Designing a minibinder against the flagellar protein FliT

The target is FliT, a flagellar protein from unclassified Zetaproteobacteria, and the sequence used may represent one domain of it.

Target sequence: MNNLSFEQQLKRCQDALDTFNQCIRKRNWARLEVNGNAINREMKQLQLLFAKAPDLDVEMQNRMRYLEIKFRRVQRQLAAQMGAVQEDLVMLERGIRRADTIRATLHG

The binder has 66 residues and starts as: MRITEEEVREEFSRDIEEFEKFAKVLDDDDRAIVESLIKALKQFLEAARPLIELRELFEEEEEEEE

Computed backbone of the complex, before any changes:
């Protein structure tokens, strides 16, 4: 059961990252904070489960490696969106485009 | 390439400062977006630490060999 719990927790982490990334791509800002909280919570739980059963077989090591790769992809996606939002905010501040157009892009 | 706490923190620290400045002068709806991004980013940064610590423990065991 503990090995199954760790595997299940890995899946929850992956799912949380996927959901967060989907929120980024769709600019679903209303759900972004909740899903960010979910990522943090699931990762902390993963660490707790590892502390109780620190023996990772090869399959779990590969899943951990995949989780880190996915985390890095989401990190890059988030950074790209922050840059895009920053550009929108600068344009809004400088009045380069109509405020309604900028806000529509910002809000998705 | 590996995630390091320094790189993750450094990559986003300027973004957080810039967004906090923008948030202070934005309308409520626009500010809510920026605040959501800041909060989500902070939670995402917090999540990096468990991953980094787990990786370090894994690598530490490989080096020691029994």
């Amino acid at each position: 059961m503990n090995n199954l719990s760790f595997e299940q927790q890995l899946k929850r982490c992956q799912d949380a990252l996927d959901t967060f990334n989907q929120c980024i791509r769709k600019r679903n800002w209303a759900r972004l904070e909740v899903n960010g909280n979910a990522i943090n919570r699931e990762m902390k739980q993963l660490q707790l489960l590892f502390a109780k059963a620190p023996d990772l077989d090869v399959e779990m090591q590969n899943r951990m490696r995949y989780l880190e790769i996915k985390f890095r992809r989401v990190q890059r996606q988030l950074a790209a969106q922050m840059g895009a939002v920053q550009e929108d905010l600068v344009m809004l501040e400088r009045g380069i485009r109509r405020a309604d157009t900028i806000r529509a892009t910002l809000h998705g | 390439m590996r995630i390091t706490e320094e790189e993750v923190r450094e990559e986003f620290s300027r973004d957080i400062e810039e967004f906090e400045k923008f948030a202070k002068v934005l309308d409520d709806d626009d500010r809510a977006i920026v605040e959501s991004l800041i909060k989500a980013l902070k939670q995402f940064l917090e999540a990096a630490r468990p991953l980094i610590e787990l990786r370090e423990l894994f690598e530490e065991e490989e080096e020691e060999e029994e």

The site is a long, almost entirely helical surface of the target, combining hydrophobic residues such as F20, M43, F50, F71 and M82 with charged ones such as K44, E68 and R103. The binder lays two helices against it, with helix 2 supplying most of the contacts. All structures here are computed, and every verdict on binding is a prediction drawn from them, with nothing measured. Mutations always refer to the binder.

Round 1. D27E and A48F, made together, are predicted to weaken binding. The binder's loop residue D27 forms a salt bridge with target R103, whereas the longer glutamate finds no steady partner. On helix 2, A48 rests against target F71, and phenylalanine keeps that contact while also reaching target Q75. The lost bridge or the extra bulk could be responsible, and the pair cannot tell us which. We keep the starting design.

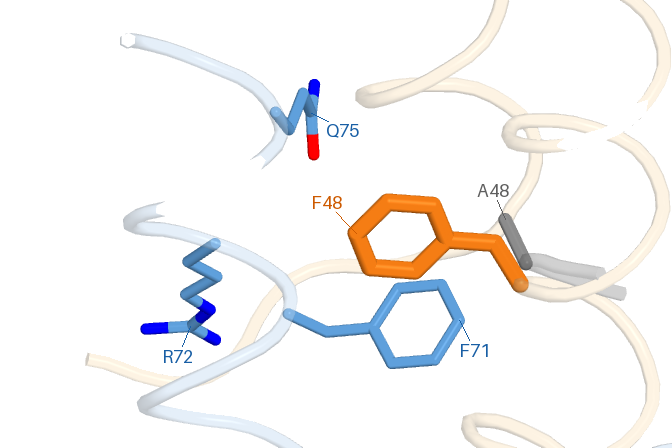
A48F beside target F71, R72 and Q75, with the old side chain in gray, the new one in orange and target residues in blue. Here and below, any dashes link polar atoms that lie close in one sampled model; the text follows the consensus of the predictions, so the two can differ.

Round 2. The A47V variant is a weaker predicted binder than the starting design. Alanine at this helix 2 position sits against target I39, N40 and M43. Valine keeps the last two but trades I39 for F71, and helix 1 loses some packing on target M82 and V85. I suspect the space is too tight for a branched side chain, which nudges the binder out of place. Alanine stays.

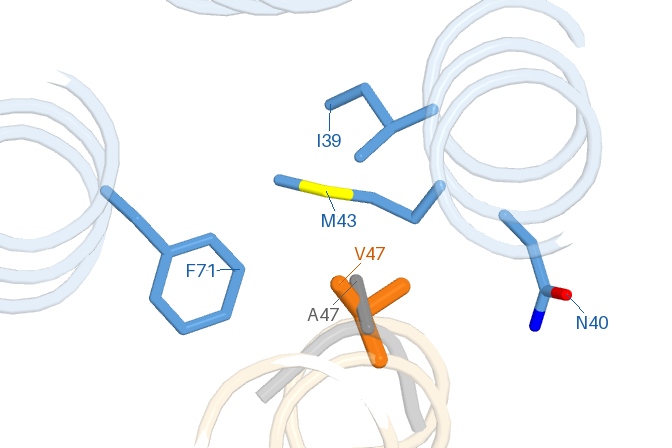
A47V with target I39, N40, M43 and F71.

Round 3. L54I looks like a wash in the prediction. Near the end of helix 2, leucine packs against target L46, F50 and M64, and isoleucine reaches all of these as well as Q47. The two side chains have the same size and hydrophobic character, which is probably what this patch responds to. The mutation is not carried forward from this round.

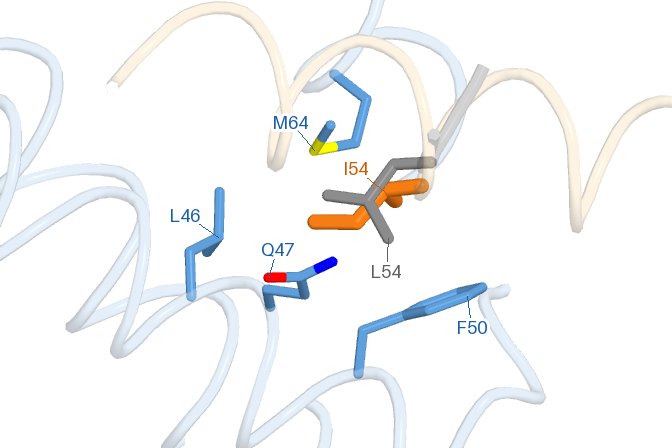
L54I with target L46, Q47, F50 and M64.

Round 4. For L54Q, the computed consequence for complex formation is a large loss. Where leucine fits among target L46, F50 and M64, the glutamine variant yields no reliable pose, so there are no new contacts to read. A likely reason is that burying an amide costs it its hydrogen bonds to water, and this oily patch offers little in return. The starting design stands.

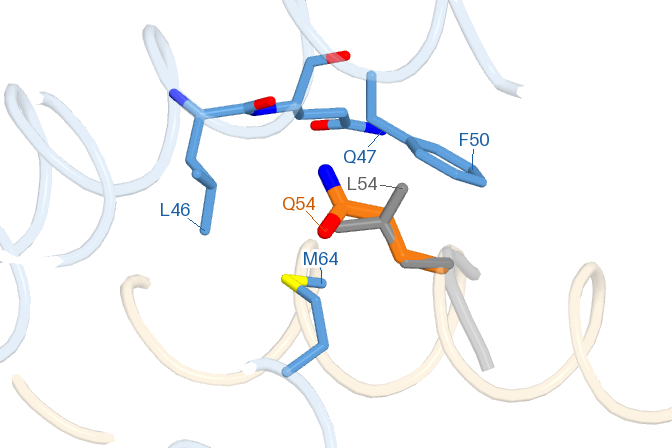
L54Q with target L46, Q47, F50 and M64.

Round 5. After L51D, predicted binding deteriorates sharply. The helix 2 leucine lies against target M43, L67 and F71, while aspartate holds no lasting contact and the binder shifts its pose. A short, charged side chain is a poor substitute in a hydrophobic pocket, and the nearby target E68 may repel it as well. Leucine is retained.

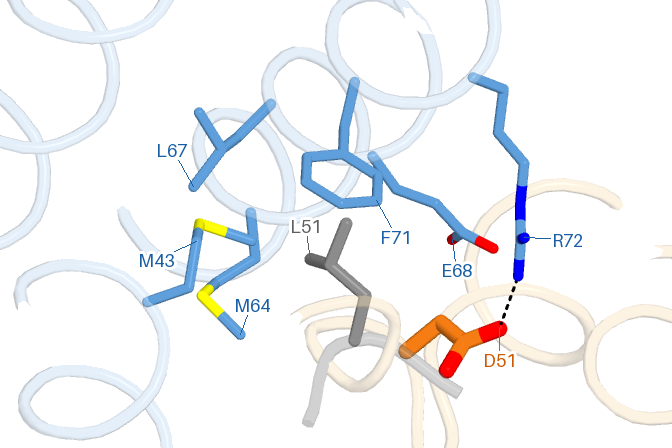
L51D with target M43, M64, L67, E68, F71 and R72.

Round 6. The L41I variant gains predicted affinity. Both leucine and isoleucine at this helix 2 position pack on target L78 and M82, so the partners are unchanged. The difference appears on helix 1, where binder F12 now also reaches target L78. Moving the branch closer to the backbone may let the two helices settle more snugly on this patch. L41I becomes the best design so far.

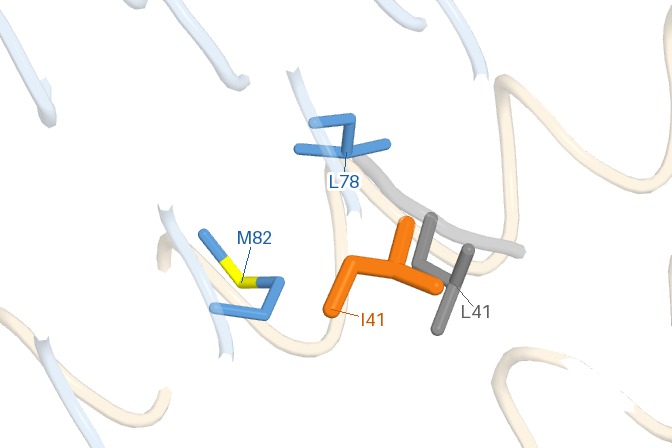
L41I with target L78 and M82.

Round 7. Adding E10R to the binder strengthens its modelled binding. Neither glutamate nor arginine at this helix 1 position makes a steady contact with the target, so the contacts do not explain the gain. The binder is very acidic, and reversing one charge might ease repulsion within it, but that is speculation. The best design so far now carries L41I and E10R.

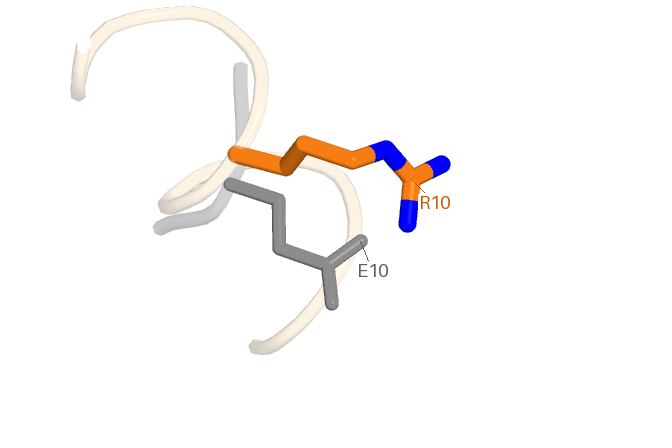
E10R, with no target residue close enough to be drawn.

Round 8. The Q43L variant is expected to bind more weakly than the best design so far. On helix 2, glutamine lies over target G36 and N37 and hydrogen bonds to N40. Leucine covers the same ground and adds target E33, but its hydrogen bond to N40 involves the backbone. This stretch of the target is polar and probably prefers an amide that can pair with its asparagines. Binder F44 also loses its contact with target I39. Glutamine stays.

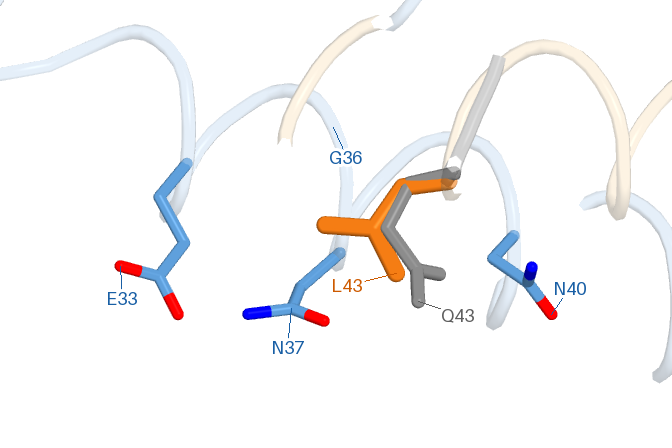
Q43L with target E33, G36, N37 and N40.

Round 9. L54P looks like a big step backward in the model. Leucine here touches target L46, Q47, F50 and M64, and proline keeps a steady hold on none of them. Proline also lacks the backbone NH that a helix needs, so it may distort helix 2 while leaving the patch uncovered. Even the binder's N-terminal region suffers, with I3 losing target F71 and V8 losing target Q75. The mutation is dropped.

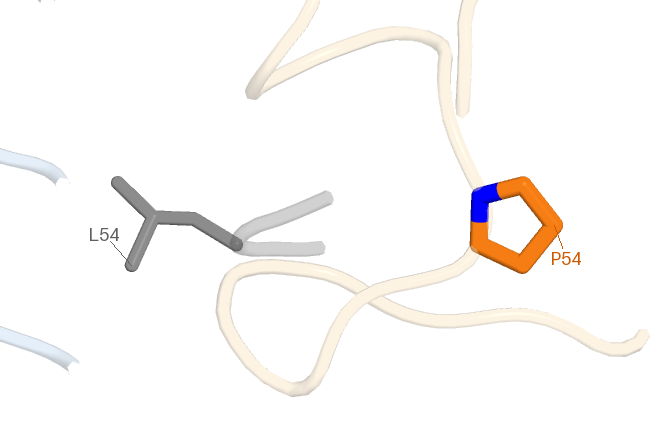
L54P, with the old binder laid onto the new pose and no target residue close enough to be drawn.

Round 10. P50T and L54I together bring a predicted gain in complex formation. The helix 2 proline packs on target M43, K44 and Q47, while threonine keeps M43 and Q47 and hydrogen bonds to K44. Isoleucine retains the partners of leucine, target L46, Q47, F50 and M64. New salt bridges also link binder E46 to target K44 and binder R2 to target E68.

Replacing a proline within a helix with a hydrogen-bonding residue is an appealing explanation, since L54I alone was neutral in round 3. That was a different background, however, and P50T is never tested alone, so the credit belongs to the pair. Both join L41I and E10R in the best design so far.

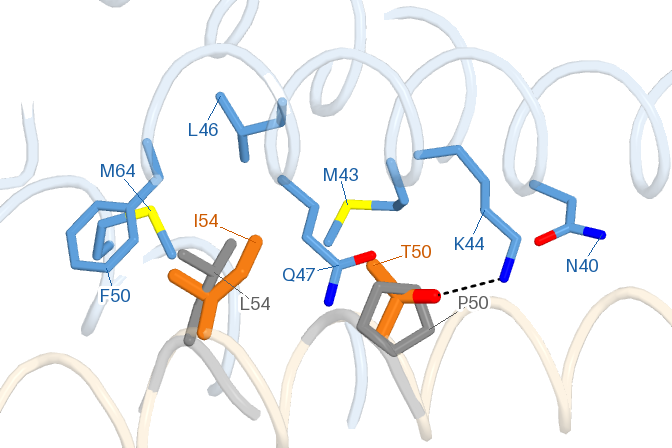
P50T and L54I with target N40, M43, K44, L46, Q47, F50 and M64.

Round 11. With L37I, predicted binding remains comparable. Leucine in the early part of helix 2 packs on target W29 and M82, and isoleucine keeps both while adding V85. This hydrophobic surface seems content with either shape, and the extra contact brings no clear benefit. We stay with leucine.

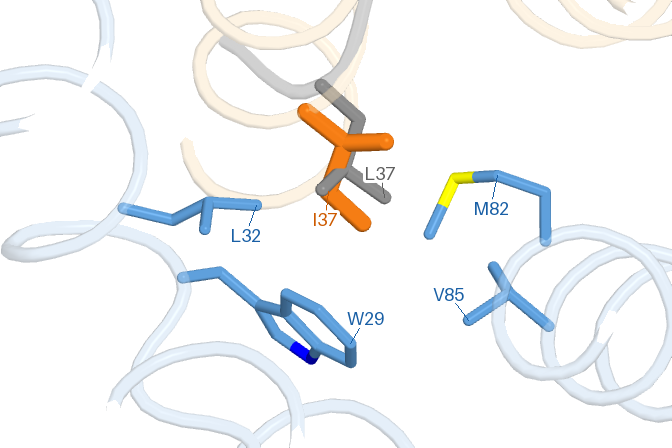
L37I with target W29, L32, M82 and V85.

Round 12. The A47G variant keeps its predicted affinity. In the best design so far, alanine touches target I39 and F71, whereas glycine only grazes these and the neighbouring N40 and M43. The salt bridge from binder E46 to target K44 also disappears. Taken with the valine result, this suggests that staying small matters more at position 47 than the packing of the methyl group. Alanine is kept.

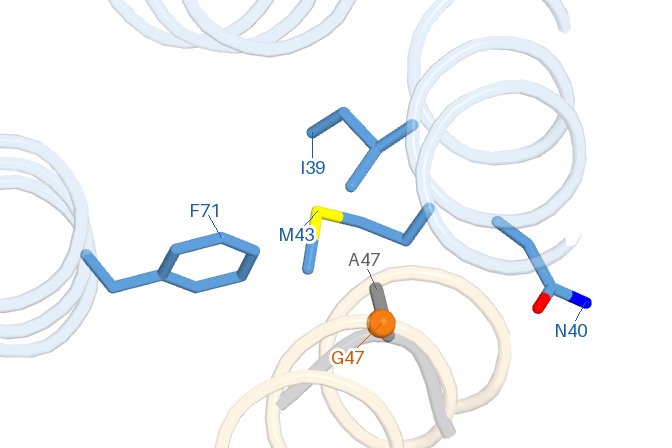
A47G with target I39, N40, M43 and F71.

Round 13. L26V leaves modelled binding essentially as it is. Leucine in the loop between the binder's helices rests on target L89, which the shorter valine hardly reaches. Binder F19, F22 and V34 also cover that residue in the best design so far, which may be why this contact is dispensable. The mutation is not adopted.

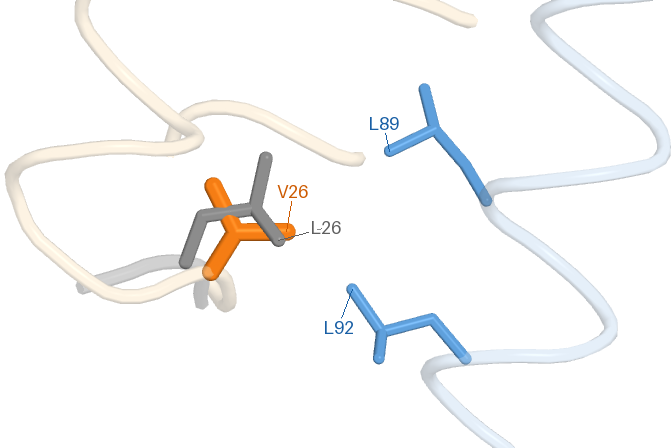
L26V with target L89 and L92.

Round 14. The F44V variant is a far weaker predicted binder than the best design so far. From the middle of helix 2, the phenylalanine ring reaches target F20, F71, V74, Q75 and L78. Valine still touches F20, F71 and L78 but loses V74 and Q75. It is hydrophobic too, so the likely problem is an underfilled pocket, perhaps along with the loss of aromatic packing against the target's phenylalanines. Phenylalanine stays.

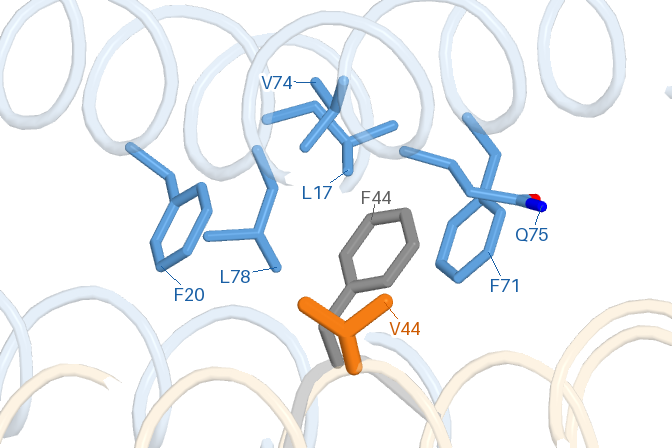
F44V with target L17, F20, F71, V74, Q75 and L78.

Round 15. L57M looks like an even trade in the prediction. Leucine near the end of helix 2 packs on target F50, and methionine does the same. At this edge of the interface, either nonpolar side chain appears able to cover the ring. Leucine is retained.

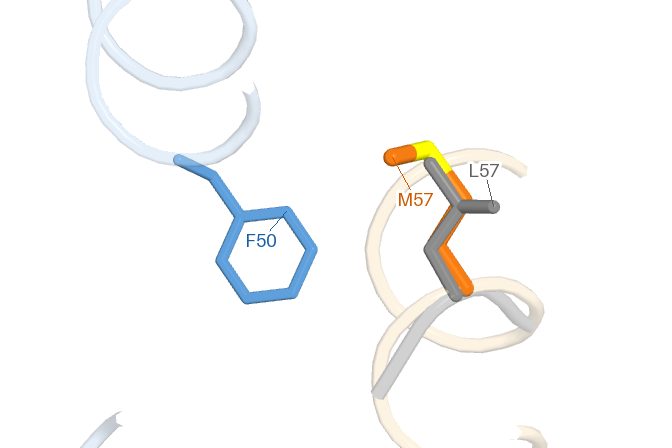
L57M with target F50.

Round 16. E46K makes no clear difference to computed complex formation. Glutamate on helix 2 packs on target N40 and forms a salt bridge with target K44, while lysine loses the bridge and only brushes N40. One might expect a penalty for reversing the charge, but an ion pair exposed to water often contributes little, and a flexible lysine can turn away. The mutation is not kept.

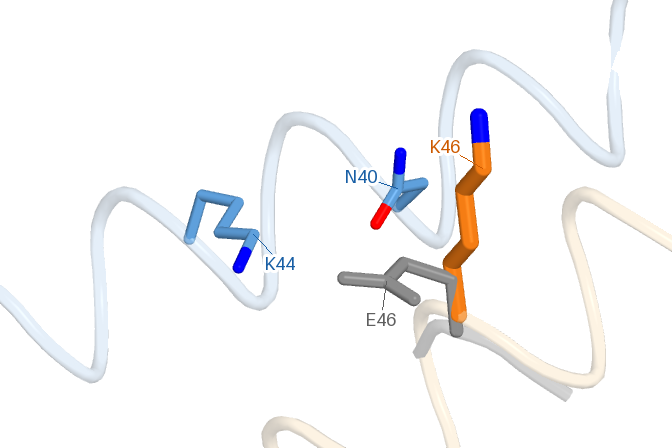
E46K with target N40 and K44.

The best design overall is the one from round 10, carrying E10R, L41I, P50T and L54I. It is predicted to bind far better than the starting design, and its modelled interface is confident.

Final sequence: MRITEEEVRREFSRDIEEFEKFAKVLDDDDRAIVESLIKAIKQFLEAARTLIEIRELFEEEEEEEE

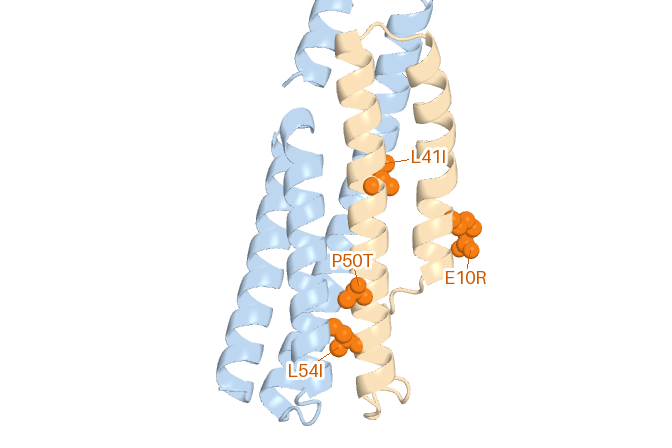
The final complex, with the target in pale blue, the binder in pale orange and the side chains that differ from the start as orange spheres.

For this target, the predictions favor a binder whose helix 2 presents a well-fitted hydrophobic stripe. Binder position 44 calls for a large side chain such as phenylalanine in the pocket lined by target F20, F71, V74 and L78. Position 51 suits leucine against target M43, L67 and F71, and position 54 takes leucine or isoleucine against target L46, F50 and M64. Isoleucine is preferred to leucine at position 41, near target M82, and position 47 does best kept small, as alanine or glycine.

Beside that stripe, the predictions favor polar partners for the target's polar residues: glutamine at binder position 43 facing target N37 and N40 and, in combination with I54, threonine at position 50 facing target K44. Arginine at binder position 10 is also favored, although no contact accounts for it. Positions 26, 37 and 57 tolerate the conservative swaps tried, and position 46 tolerates a charge reversal. The largest predicted losses come from shrinking binder F44, putting aspartate at 51, or putting glutamine or proline at 54. Valine at 47, leucine at 43 and the D27E and A48F pair are also best avoided.